The starting design is an 87-residue helical minibinder that finds no confident pose on its target, a polyketide cyclase/dehydrase from Nocardioides. The structures and binding outcomes here are all predictions, with no measured affinities behind them.

Target: MRQTPAMRTRRRWVRVLVEPVRVEESVTFEVPRGAVEVWDFMWDPQSLHVIEQEVTYAGTLPGTPAGQVGEVQVSMHHTGLERQLTALEVVAMEPGRMAMTRTLTAALPSGGRLDVEPTGEHSCRLTQSFHTDVPAGVEASYVDIQRAGLREAALELRDRVLRHFAN

Starting design: MSPEERARIEANVDRAIAQIRAQGEAAGGADLADDLLDSNPRPVRDFLRSLLDPDASDEDIMAAFVALVRSSGGKVSLDISFLRFAR

Backbone model:
Amino acid sequence: MRQTPAMRTRRRWVRVLVEPVRVEESVTFEVPRGAVEVWDFMWDPQSLHVIEQEVTYAGTLPGTPAGQVGEVQVSMHHTGLERQLTALEVVAMEPGRMAMTRTLTAALPSGGRLDVEPTGEHSCRLTQSFHTDVPAGVEASYVDIQRAGLREAALELRDRVLRHFAN
Amino acid sequence: MSPEERARIEANVDRAIAQIRAQGEAAGGADLADDLLDSNPRPVRDFLRSLLDPDASDEDIMAAFVALVRSSGGKVSLDISFLRFAR
Repeated sequence: MRQTPAMRTRRRWVRVLVEPVRVEESVTFEVPRGAVEVWDFMWDPQSLHVIEQEVTYAGTLPGTPAGQVGEVQVSMHHTGLERQLTALEVVAMEPGRMAMTRTLTAALPSGGRLDVEPTGEHSCRLTQSFHTDVPAGVEASYVDIQRAGLREAALELRDRVLRHFAN
Repeated sequence: MSPEERARIEANVDRAIAQIRAQGEAAGGADLADDLLDSNPRPVRDFLRSLLDPDASDEDIMAAFVALVRSSGGKVSLDISFLRFAR
């Protein structure tokens, strides 16, 4: 282990979390389409080609129950020159109204929730949230990094969904 | 695949496992990563091998991931975003 001059002159300690913290961000927006159409779009794993960038494969994991609790949806995508797998498991579902997921391919417990509420025959309100559970003992600044990432993901999802339904 | 290429892939799998454990420790979630790796050593290695194999298809990787999910009873928590895959 090697100490550097910068480490020797730093007298301040990095603050760590004393308690676990759930970091959660959400977005709520109106979609000019009926709730059934929006639900079917949002829940179809092929929609990941639309609402995520650079997806090369998306689908329901074979052997898991499509459209039900226990379904695992998988996407493969490129981030620059790298290929990355993302997998989500459905942990709660009220078809046409709400689904909750957990992310299987993350270091920390994380997931999301989708709510679709009809607001008219041809309109609905969509709420998408994302969360990450940050344990005690982790550097406190990590919470801010996680929050910013979740917020960016929520806003990007909103923009892509609205762009898709703008026609 | 040559014995040299296979040995390189296995070494890369070893490095990936070490990095997964290190990432979990740094993020305060070392117990979750360690539990998965310790309880499911072969399925994790098979999955990581498929990710690092330049000839593996997306479907091959999916099949290895299915096996891991089944072995772990759906208790998968792996940060693989740091892995580099040359395809």

## Mutant 1: A27V + K75N + I80T

The binder's A27 lies in helix 1, and K75 and I80 lie in the loop after helix 4. Without a settled pose, none has contacts to speak of. Predicted affinity rises sharply, making this the best design so far.

V27 packs against the target's L108 and Y142, a hydrophobic pair that plausibly suits valine's extra carbons. N75 just reaches target L104, and T80 brushes the strand residues R83, Q84 and L85. Since the edits arrive together, none can take the credit alone.

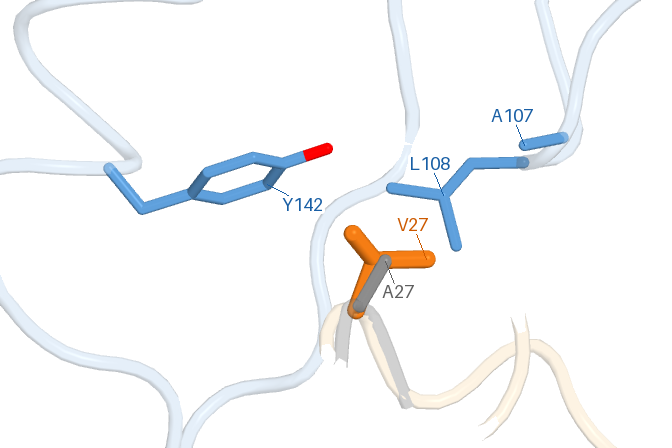
A27V near target A107, L108 and Y142, with the old binder laid onto the new pose; the old side chain is gray, the new one orange and the target's residues blue. Throughout, dashed lines are the polar contacts of just the one model drawn; some don't hold up in repeat predictions, and the text doesn't count them.

## Mutant 2: D34N + A56F + D79P

In the binder, D34 of helix 2 has no steady partner. The loop residue A56 hydrogen-bonds through its backbone to target R83, and D79 grazes target T105 and A107. The mutant comes out far behind in the prediction and is dropped.

The confident pose is gone, leaving no new contacts to read. A bulky ring at 56 or a constrained backbone at 79 could be responsible, but the three edits cannot be separated.

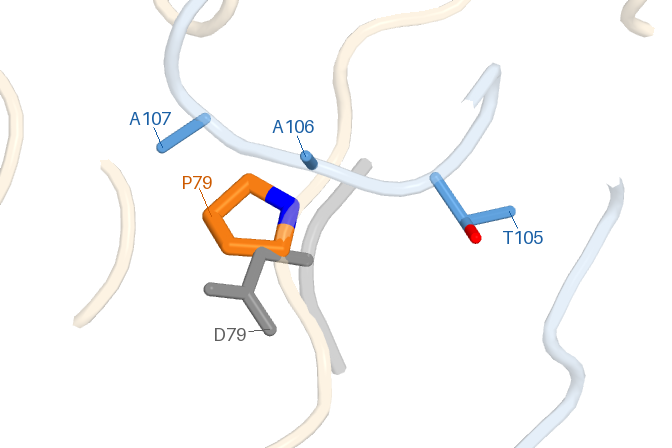
D79P with target T105, A106 and A107.

## Mutant 3: S77P

The binder's loop residue S77 makes a backbone-to-backbone hydrogen bond with target L104. With proline here, the modelled interaction gets much stronger, and this becomes the best design so far.

P77 rests lightly along target L104 to A107. Its neighbor L78 gains a backbone hydrogen bond with target T105, while binder V76 stops packing on that residue. Proline's ring restricts the backbone, so it probably holds the loop in a shape that pairs well with the target's.

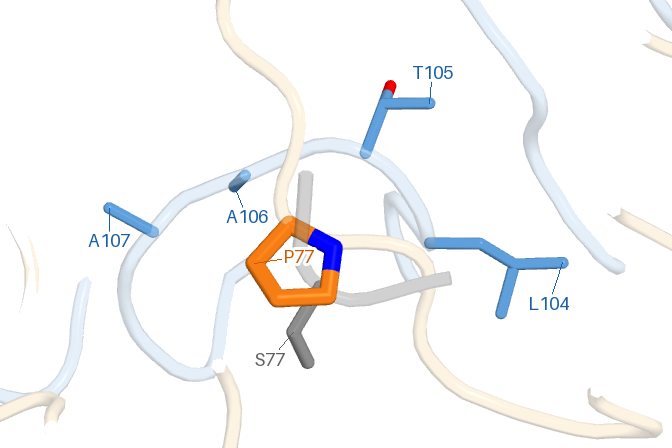
S77P with target L104, T105, A106 and A107.

## Mutant 4: V66Q

V66, in the binder's helix 4, packs against L61 in a target loop. Predicted affinity is essentially unchanged, and valine stays.

Q66 packs on target P62 and hydrogen-bonds to its backbone. Target R83 gains hydrogen bonds from the backbone of binder S50, D53 and A56, but binder D58 loses its salt bridge to R83 and its bond to target H78. The gains and losses appear to cancel.

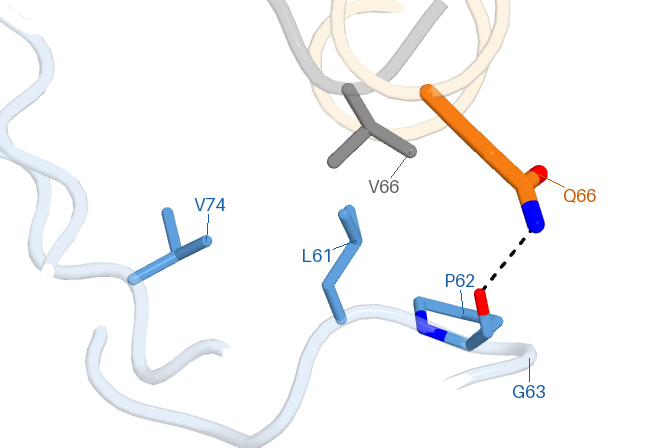
V66Q with target L61, P62, G63 and V74.

## Mutant 5: G29Q

G29, in the binder's helix 2, makes only glancing contact with target A107 and L108. The predicted effect is negative, so glycine is kept.

Q29 extends toward target P109 and P135 without packing firmly. Binder L32 comes off target L108 and P109, and the bond between binder L78 and target T105 disappears, though some packing is gained on A107 and T105. The longer side chain may unsettle the fit along this target loop.

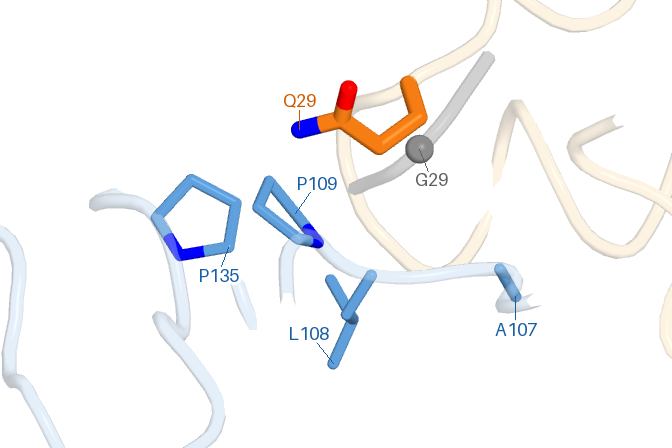
G29Q with target A107, L108, P109 and P135.

## Mutant 6: A33I + D60E + A86L

None of these binder residues touches the target steadily: A33 is in helix 2, D60 in helix 4 and A86 in the tail. The mutant is expected to be a weaker binder and is set aside.

I33 just reaches target A107, while E60 and L86 find no partners. The binder's L78 and T80 lose their hydrogen bonds to the backbone of target T105 and R83. The effect looks indirect and cannot be assigned to one edit.

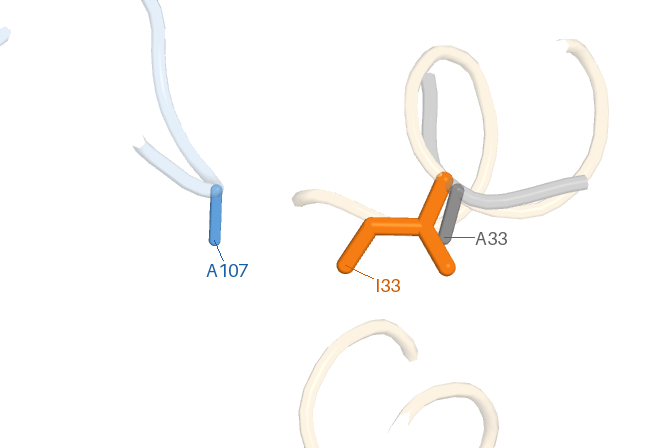
A33I with target A107.

## Mutant 7: F85Y

F85, in the binder's tail, has no steady contact with the target. The prediction hardly moves, and the edit is not carried forward.

Y85 finds no partner either, so its added hydroxyl presumably has little to act on. Binder R70 picks up packing on target P62, to no evident benefit.

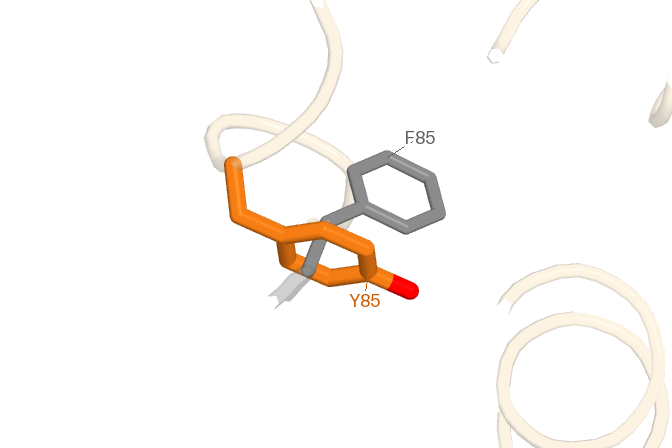
F85Y, with no target residue close enough to be drawn.

## Mutant 8: G29Q + S71A + L78I

The binder's G29 skims target A107 and L108, S71 in helix 4 has no steady partner, and L78 pairs its backbone with target T105. This mutant comes out about level in the prediction, so the best design so far stands.

Q29 now packs on target P109, while binder L32 leaves P109 and L108. A71 makes no steady contact, and I78 only brushes T105, without the hydrogen bond. Because G29Q alone is unfavorable, the other edits may compensate, though the contacts do not show how.

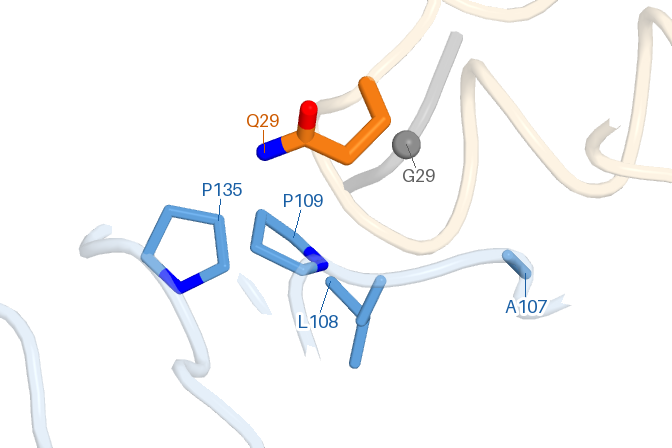
G29Q with target A107, L108, P109 and P135.

## Mutant 9: G29Q + A33I + F82V

G29 again starts in light contact with target A107 and L108, while the binder's A33 and loop residue F82 have no steady target partners. Predicted affinity falls steeply, and none of the edits is kept.

Q29 packs on target L108, and I33 and V82 stay out of contact. Binder L32 loses its packing and L78 its backbone bond, but both also happen with G29Q alone, so they do not explain the larger drop. Trimming F82 might disturb the binder's own packing, though that edit is never isolated.

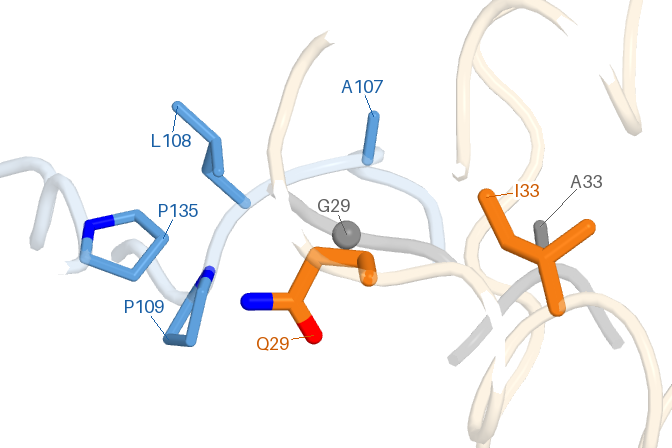
G29Q and A33I with target A107, L108, P109 and P135.

## Mutant 10: L78H

The binder's L78 holds target T105 through a backbone hydrogen bond. With histidine in its place, the modelled interaction gets much weaker, and leucine stays.

H78 packs on target A106 instead, and binder N75 loses its hydrogen bond to target R102. Mutant 8 gives up the T105 bond at no net predicted cost, so that loss is probably not the whole story. This position may prefer an aliphatic side chain to a polar ring.

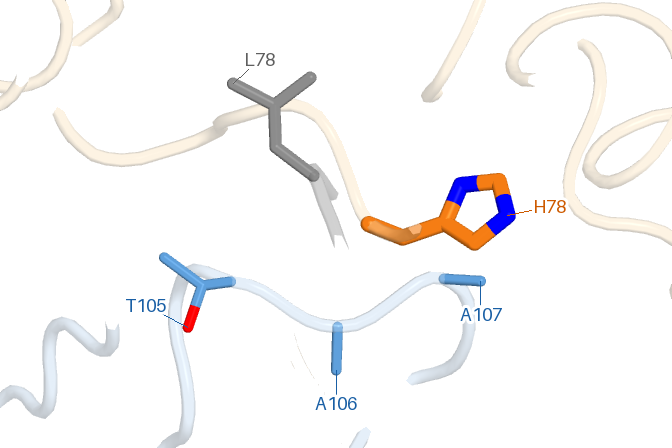
L78H with target T105, A106 and A107.

## Mutant 11: I61F

I61, in the binder's helix 4, packs against the target's strand residues M76 and R83. The predicted effect is strongly negative, so the edit is discarded.

F61 keeps both partners and adds target L85, but the pose shifts. Binder F47 loses its own packing on L85, and binder D58 its bond to target H78. The ring seems too large for a space that isoleucine already fills.

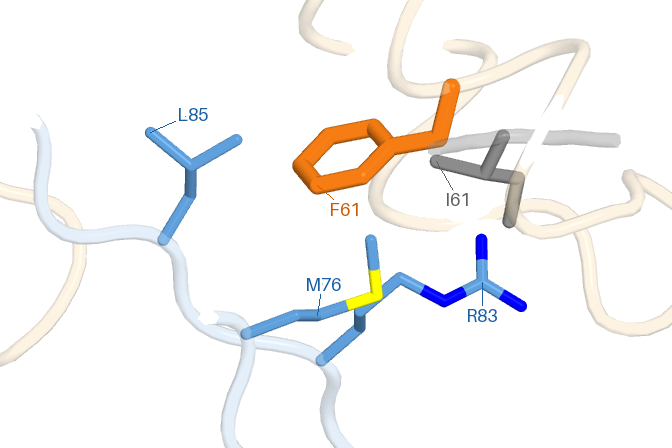
I61F with target M76, R83 and L85.

## Mutant 12: P77L

The binder's P77 lies lightly against target L104 to A107. The leucine version is expected to be a far weaker binder, and proline is retained.

L77 does pack on target A107, but the pose moves and binder L78 and T80 lose their hydrogen bonds to the target backbone. With both serine and leucine well behind, proline's value most likely lies in shaping the loop.

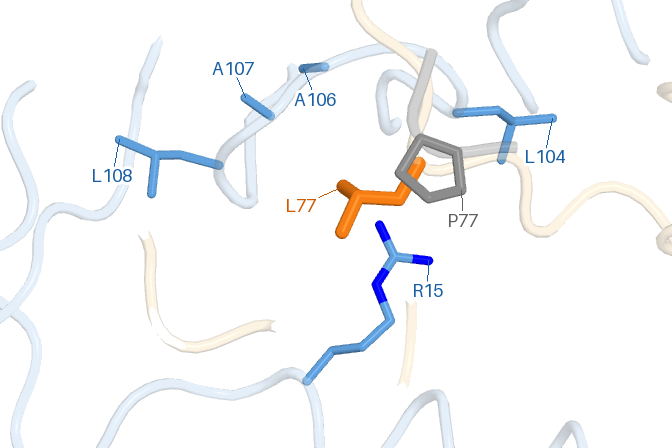
P77L near target R15, L104, A106, A107 and L108, with the old binder laid onto the new pose.

## Mutant 13: V66W

This edit returns to the binder's V66, which packs on target L61. Tryptophan comes out far behind in the prediction and is not kept.

W66 touches target L61 and T64, while binder M62 loses target S75 and binder D58 loses its bond to target H78. Since glutamine is tolerated here, the likely problem is the rigid bulk of the indole, which may disturb how helix 4 sits on the strands.

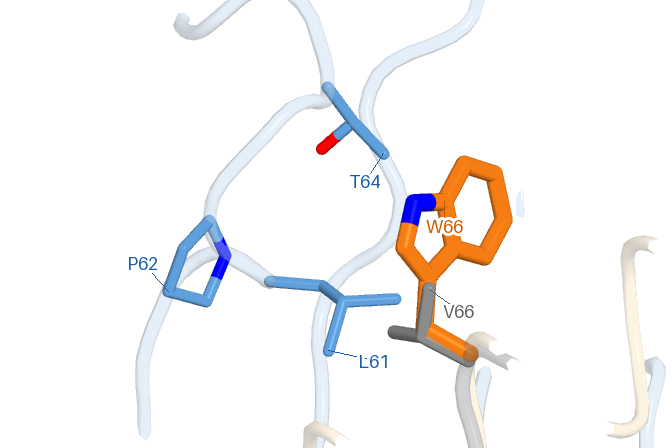
V66W near target L61, P62 and T64, with the old binder laid onto the new pose.

## Mutant 14: V69H

V69, in the binder's helix 4, is in marginal contact with target L61, V72 and A87. Predicted affinity holds roughly steady, leaving the best design so far in place.

H69 packs on target L61, and binder F65 and V66 gain contacts with the same loop. Binder L32 and D58 lose contacts elsewhere. There seems to be room for a ring here, but no net reward.

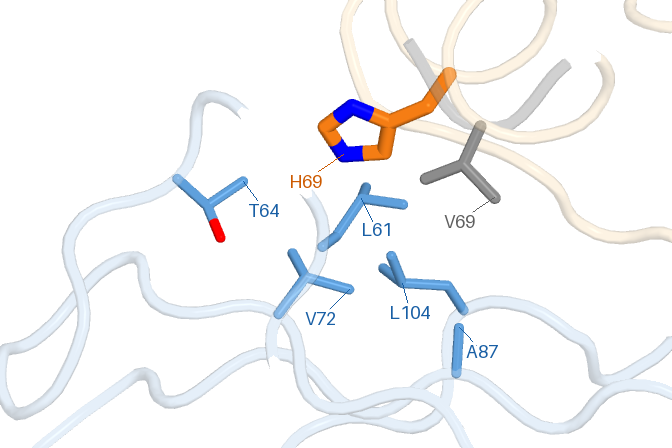
V69H with target L61, T64, V72, A87 and L104.

## Mutant 15: D58S

D58, early in the binder's helix 4, hydrogen-bonds to target T56 and H78, packs on M76 and forms a salt bridge with R83. The modelled interaction gets weaker, so aspartate stays.

S58 packs on target Y57 and M76 but makes none of those polar links, and binder M62 loses target S75 and L85. A short, neutral side chain probably cannot serve all three polar partners. Mutant 4 tolerates losing two of these links, so the network may matter more than any single bond.

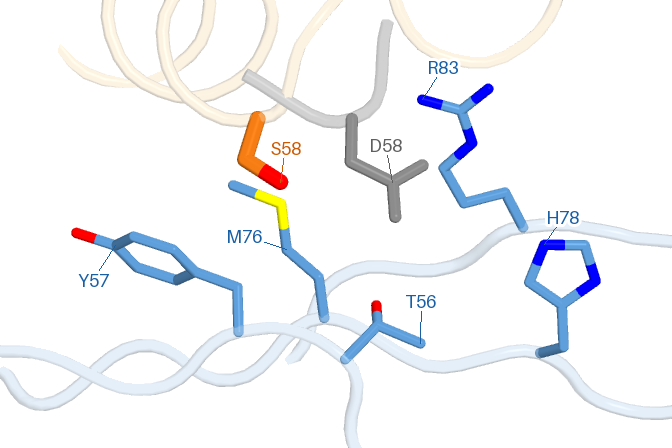
D58S with target T56, Y57, M76, H78 and R83.

## Mutant 16: F65L

F65, in the middle of the binder's helix 4, packs across target V74, L85, T86, A87 and T105. Predicted affinity falls, and phenylalanine is kept.

L65 holds on to target V74 and L85 and gains L61, but no longer reaches T86, A87 or T105. Binder D58 also loses its links to target H78 and R83. Leucine appears too small to cover this broad patch.

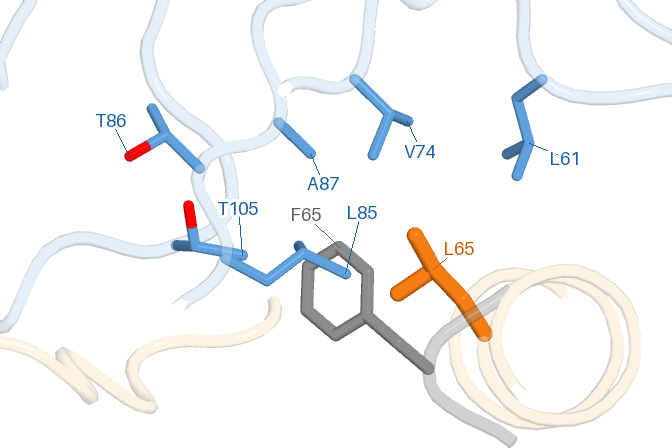
F65L with target L61, V74, L85, T86, A87 and T105.

## What the target wants

The best design overall is mutant 3, carrying A27V + K75N + S77P + I80T. It has a confident modelled interface and is expected to bind far more strongly than the start.

Final design: MSPEERARIEANVDRAIAQIRAQGEAVGGADLADDLLDSNPRPVRDFLRSLLDPDASDEDIMAAFVALVRSSGGNVPLDTSFLRFAR

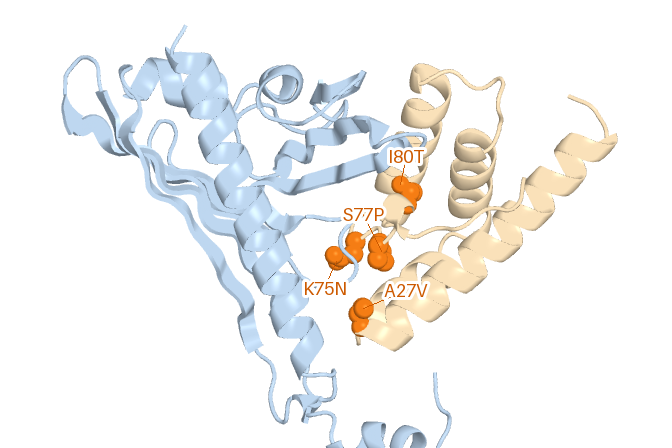
The whole final complex, with the target pale blue, the binder pale orange and the side chains that differ from the start as orange spheres.

The predictions favor a closely fitted helix 4 on the target's strands. That means an aromatic at binder position 65, isoleucine at 61, and M62 spread over target Y57, V74 to M76 and L85. Aspartate suits position 58, facing target T56, H78 and R83. From helix 3, binder F47 and L51 add packing on target L85 and R83.

They also favor proline at binder position 77, flanked by V76 and an aliphatic residue at 78, with backbone bonds to target L104 and T105. On either side, the binder's small polar N75 and T80 bond to target R102 and the R83 backbone. Binder V27 and L32 supply hydrophobic packing around target L108, although the L32 contact is often lost even when predicted affinity holds.

The predictions argue against large aromatics at binder positions 61 and 66, histidine at 78, glutamine alone at 29, shrinking D58 or F65, and replacing P77. Glutamine at 66, histidine at 69 and tyrosine at 85 are tolerated but bring no predicted gain.